# Shaping a minibinder against PilT

The target is the twitching motility protein PilT from Christensenellaceae, possibly a single domain of it: MIQLIYAKKGSGKTKRLIDLANAELNSTKGDVVFIDDDKRYMYDVAHQARFVDVKDFGIDSGDALYGMLCGMVSQNYDIEAVFIDAFLKIVKLDVEELKELIGKIEALSEKNGFKAVIIISADPAQAPDFLKQYII

The starting binder is an 87-residue miniprotein: MNTVLFYAILFLIYFLYLDIERAINRSRGGSGAAAAELRGAVRFRARRAHRRYRRRLRRAPDESPEELEAIAREAEEERDRLKAELS

The binder lays its first helix across the target. Near the start of that helix, T3 and V4 sit against target D63 and its neighbours. Binder Y7, F11 and F15 follow along a largely nonpolar surface that includes target F57, I59, G67, M68, G71 and M72. Further on, binder L16 meets target Q75, while L18 and R22 lie beside target R50.

Nothing here has been measured in a lab: every structure and every effect on binding is a model's prediction. Each design makes one or two swaps in the parent sequence, meaning the best design so far.

## Away from the contact face

Introducing F6Y and E37P into the binder increases its predicted affinity for the target. Position 6 in the first helix gains a hydroxyl, and position 37 in the second trades an acid for a rigid proline. Neither has lasting contact with the target before or after, so the interface offers no explanation. Both swaps enter the parent sequence.

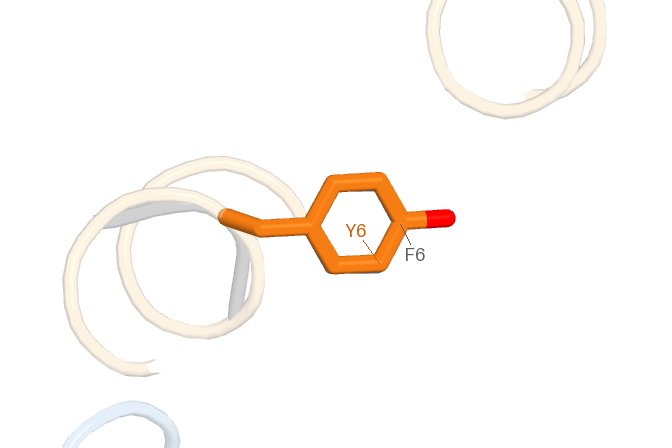
F6Y, with the old side chain gray and the new one orange; target residues are blue in close-ups, but none is near enough to appear here. The close-ups each come from a single predicted structure, whose polar contacts are dashed; the description keeps to bonds found in a majority of the models.

With P37A, the binder is expected to grip the target worse. Alanine stays clear of the target, just as proline does. This single swap suggests that proline is useful in its own right, perhaps because it restricts the binder's backbone. P37 stays.

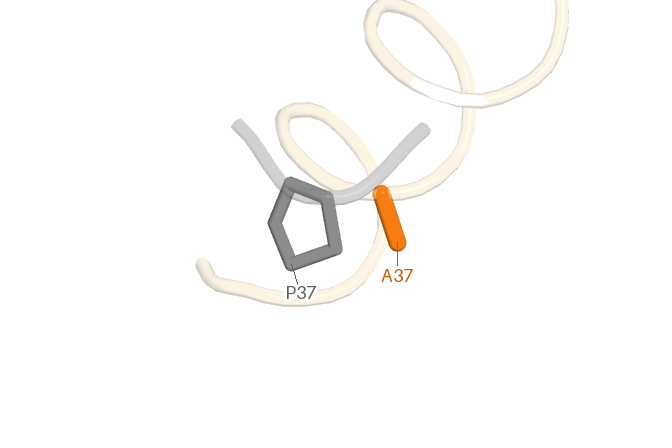
P37A, with no target residue close enough to draw.

## Around target Q75

Once L12I and R22T are made, the modelled interaction is about as strong as that of the parent sequence. Binder L12 rests against target Q75, and isoleucine touches G71 as well. Threonine at 22 gives up arginine's salt bridge to target D31, but also removes a positive charge from beside target R50. Gains and losses may cancel, or each may be small. Neither swap is kept.

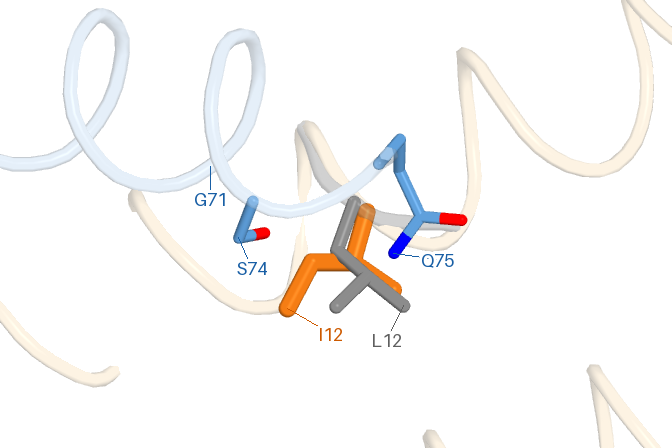
L12I beside target G71, S74 and Q75.

Introducing L12Y into the binder greatly raises its predicted affinity. Where leucine reaches only target Q75, tyrosine lies across G71, S74 and Q75. Glycine has no side chain and serine only a small one, so this stretch of target helix plausibly offers a shallow shelf for a flat ring. Elsewhere, binder F15 loses touch with target Y77, and binder R22 no longer crowds target R50. Y12 joins the parent sequence.

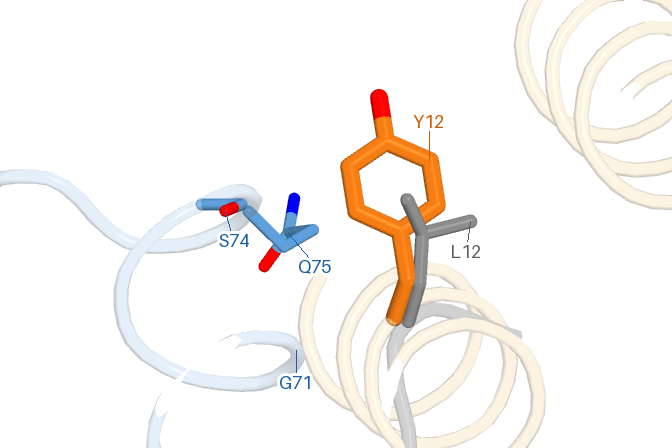
L12Y beside target G71, S74 and Q75.

## The nonpolar centre and its surroundings

In our computational screen, Y7R with F11Y is predicted to weaken binding severely. In the parent sequence, Y7 hydrogen-bonds to the backbone of target G58 and nestles against I59, A64 and G67. Binder F11 sits among target V52, F57, M68 and G71. The variant cannot be placed reliably on the target, so its contacts are unknown. Burying a charge and an extra hydroxyl on this greasy surface is probably costly, though their effects cannot be separated. Both swaps are dropped.

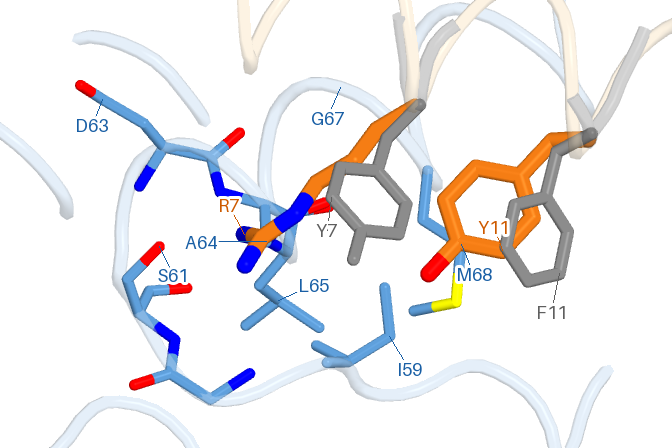
Y7R and F11Y laid onto the parent's pose, with target residues including I59, A64, G67 and M68.

Introducing L16Q and R22D decreases the binder's computed affinity. Glutamine at 16 still leans on target Q75, and aspartate at 22 replaces the salt bridge to target D31 with one to R50. Meanwhile, binder Y12 slips off target G71. That slip, or the loss of leucine's nonpolar surface, may account for the decline, which the new charge pair does not prevent. The parent sequence stands.

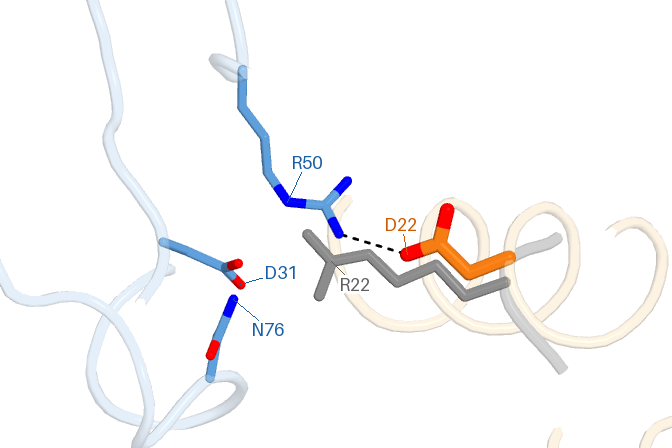
R22D with target D31, R50 and N76.

With G32S, the binder is predicted to grip the target about the same. This binder loop position makes no persistent target contact as either glycine or serine, and it seems to tolerate a small side chain. The swap is not carried forward.

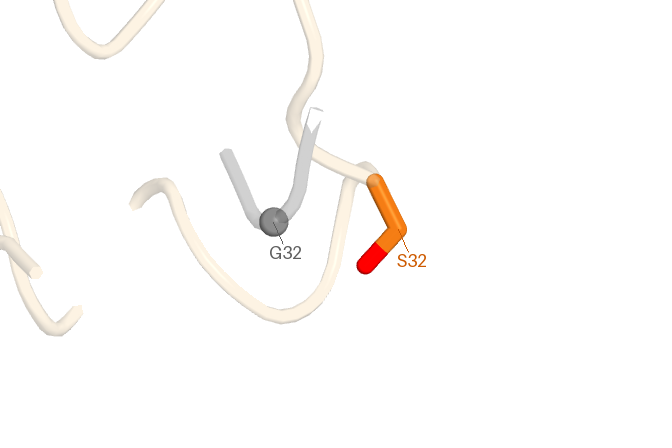
G32S, with the old binder laid onto the new pose and no target residue near enough to draw.

Once Y12H and F15M are made, the modelled interaction is undermined. Histidine hydrogen-bonds to target S74 and still touches Q75, but leaves G71 uncovered. Methionine keeps phenylalanine's contact with target M72 and picks up Y77, while losing R50 and Q75. Nearby, binder F11 gains target M72, and binder A8 no longer nestles against G67. The larger rings may offer coverage that a new hydrogen bond cannot replace, and both stay.

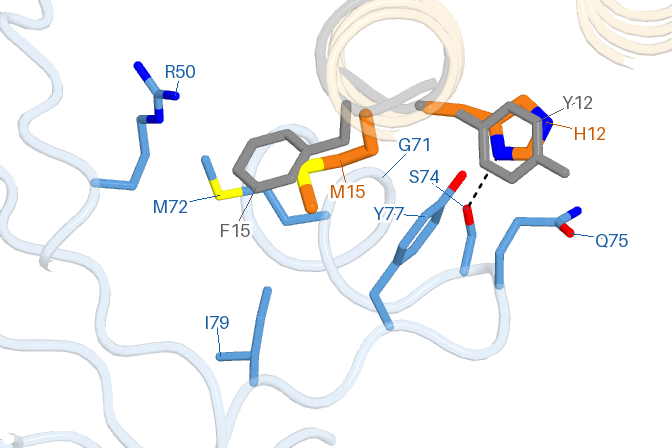
Y12H and F15M among target R50, G71, M72, S74, Q75, Y77 and I79.

Introducing L16I and D19P sharply lowers the binder's predicted affinity. In the parent sequence, L16 rests on target Q75 and D19 only grazes it; the variant has no trustworthy bound arrangement. Proline is the likelier culprit, since it lacks the backbone NH needed within a helix, although the branched isoleucine also favors helices less than leucine does. Neither swap is tested alone, and neither is kept.

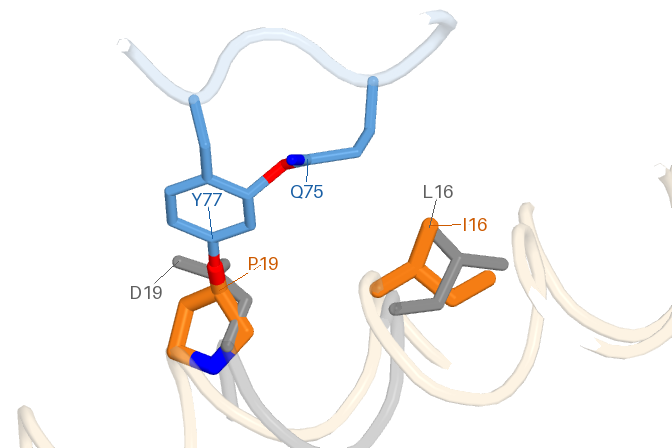
L16I and D19P near target Q75 and Y77.

## Beside the target loop at G58

In our computational screen, Y7F is predicted to weaken binding drastically. The swap removes only the hydroxyl that lets binder Y7 hydrogen-bond to the backbone of target G58. The ring that lay against target I59, A64 and G67 remains, yet the model can no longer settle on how the binder docks. That hydrogen bond appears to help fix the helix in position, and Y7 stays.

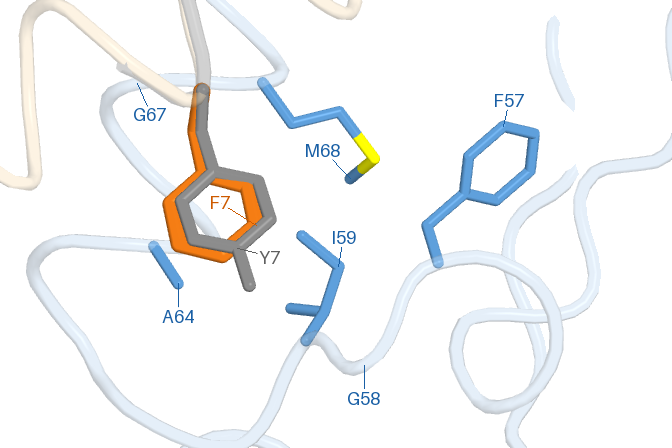
Y7F laid onto the parent's pose, with target F57, G58, I59, A64, G67 and M68.

Introducing Y7I and L18Y greatly decreases the expected affinity. Isoleucine supplies neither the ring nor the hydroxyl of Y7, while tyrosine at 18 adds bulk where leucine meets target R50. Again, no dependable complex emerges. Given Y7F, losing Y7 could be explanation enough, so this design says little about L18Y. Both swaps are discarded.

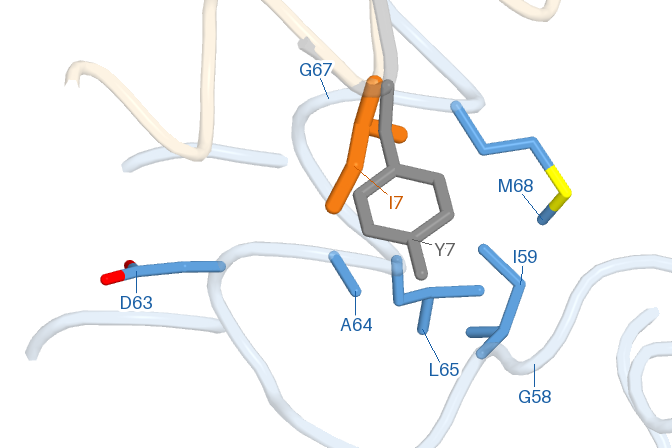
Y7I laid onto the parent's pose, with target residues including G58, I59, A64 and G67.

## Behind the binding helix

With P61R and R81E, the binder is predicted to grip the target better. Position 61 lies in a binder loop and 81 in the third helix, and neither engages the target before or after. Binder L10 does gain a contact with target F57. A subtle adjustment of the fold could be responsible, but the contacts do not show how, or which swap matters. Both enter the parent sequence.

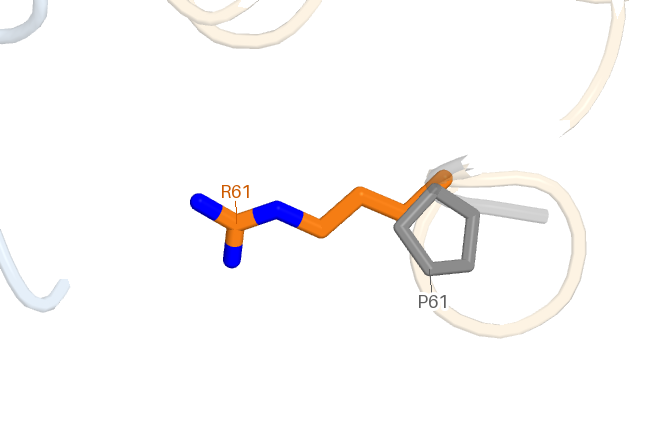
P61R, with no target residue within drawing range.

## The Q75 edge and the flanking patches

Once Y12S and L16E are made, the computed interaction is weakened. Both new side chains hydrogen-bond to target Q75, and glutamate still lies against it as leucine did. Serine, however, cannot span target G71, S74 and Q75. Binder F15 also loses target Q75, L18 loses target R50, and R22 comes close to that arginine's like charge. Added hydrogen bonds again seem a poor trade for close packing, and the swaps are set aside.

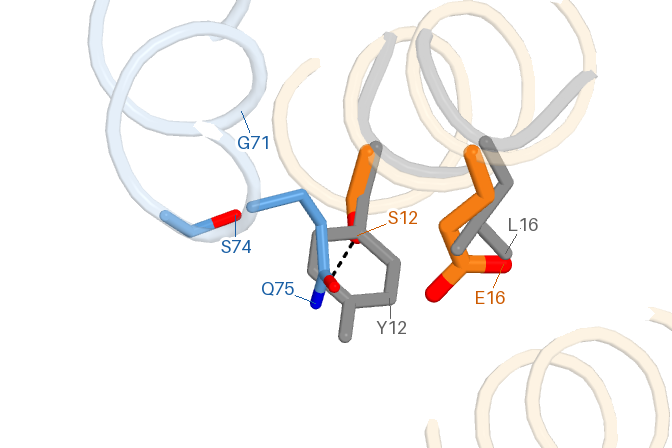
Y12S and L16E beside target G71, S74 and Q75.

Introducing Y12F into the binder lowers its predicted affinity. Phenylalanine holds on to target S74 and Q75 but loses G71, while binder F11 gains target M72. No hydrogen bond to the target is seen for Y12, so its hydroxyl may help by extending or positioning the ring. Tyrosine stays.

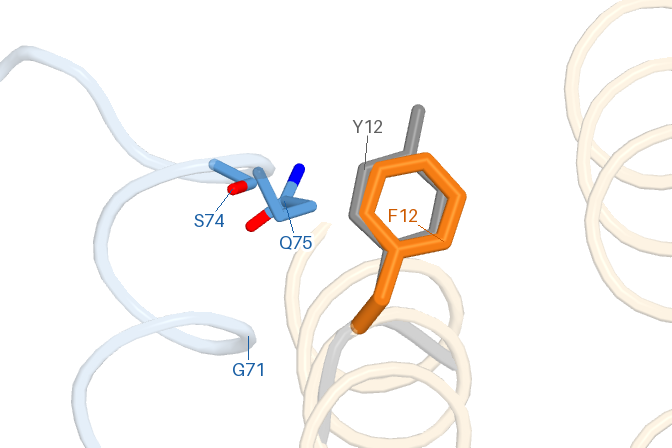
Y12F beside target G71, S74 and Q75.

In our computational screen, L16R with R22N is predicted to weaken binding greatly. Arginine at 16 still touches target Q75, while asparagine at 22 loses the salt bridge to target D31 and only brushes R50. The design containing R22T lost that bridge without a net penalty, which casts suspicion on the new charge at 16. Still, the contacts do not explain so large a drop. The parent sequence is unchanged.

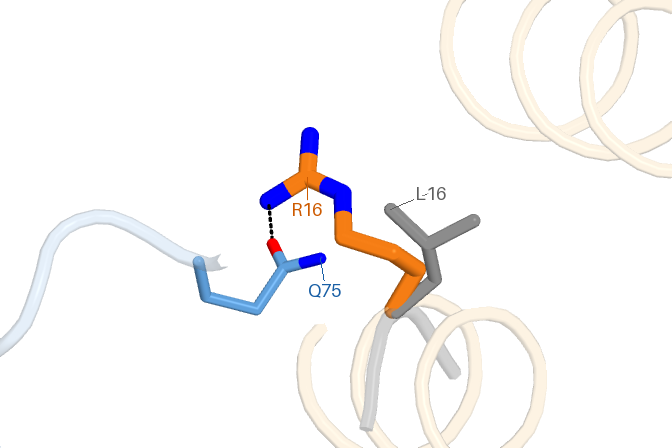
L16R next to target Q75.

Introducing V4N and F15W steeply decreases the modelled affinity. In the parent sequence, V4 sits against target D63 and Y66, and F15 fits among target V33, R50, M72 and Q75. The variant's placement is too uncertain to read contacts from. Tryptophan may be too bulky for its slot, asparagine too polar for valine's role, or both. Neither swap is kept.

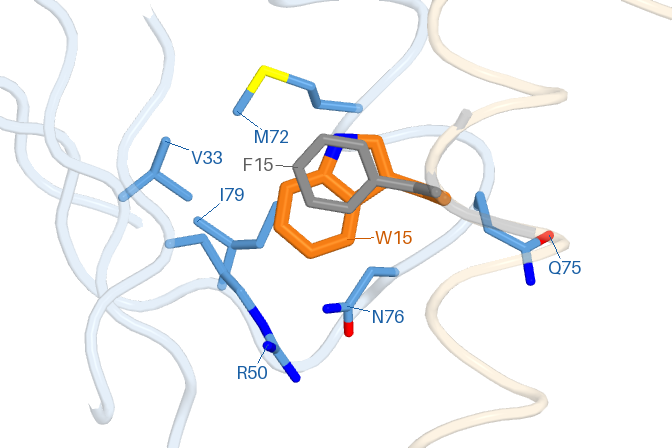
F15W among target V33, R50, M72, Q75, N76 and I79.

## The whole interface

The best design overall is the one made by adding P61R and R81E to F6Y, E37P and L12Y. It is predicted to bind far better than the starting binder, with a confidently modelled interface.

Its sequence is: MNTVLYYAILFYIYFLYLDIERAINRSRGGSGAAAAPLRGAVRFRARRAHRRYRRRLRRARDESPEELEAIAREAEEERDELKAELS

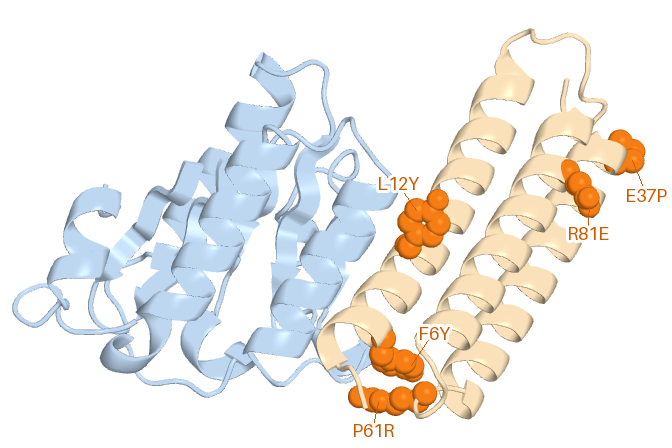
The whole final complex, with the target pale blue, the binder pale orange and side chains that differ from the start as orange spheres.

Against this target, the predictions favor an unbroken helix with aromatic side chains at binder positions 7, 11, 12 and 15. The clearest preferences are tyrosine at 7, which in the final model hydrogen-bonds to the backbone of target F57 and G58, and tyrosine at 12, which covers target G71, S74 and Q75. Phenylalanine appears to suit 11 and 15, with nonpolar V4 and L16 alongside, though these positions were changed only in paired swaps. Binder R22 pairs with target D31, but that bridge may be dispensable.

The predictions argue against proline within the binding helix, charge in the nonpolar centre, polar replacements for L16, and shrinking a well-seated ring to gain a hydrogen bond. Away from the target, they favor keeping P37 and the combination of R61 and E81 in the binder.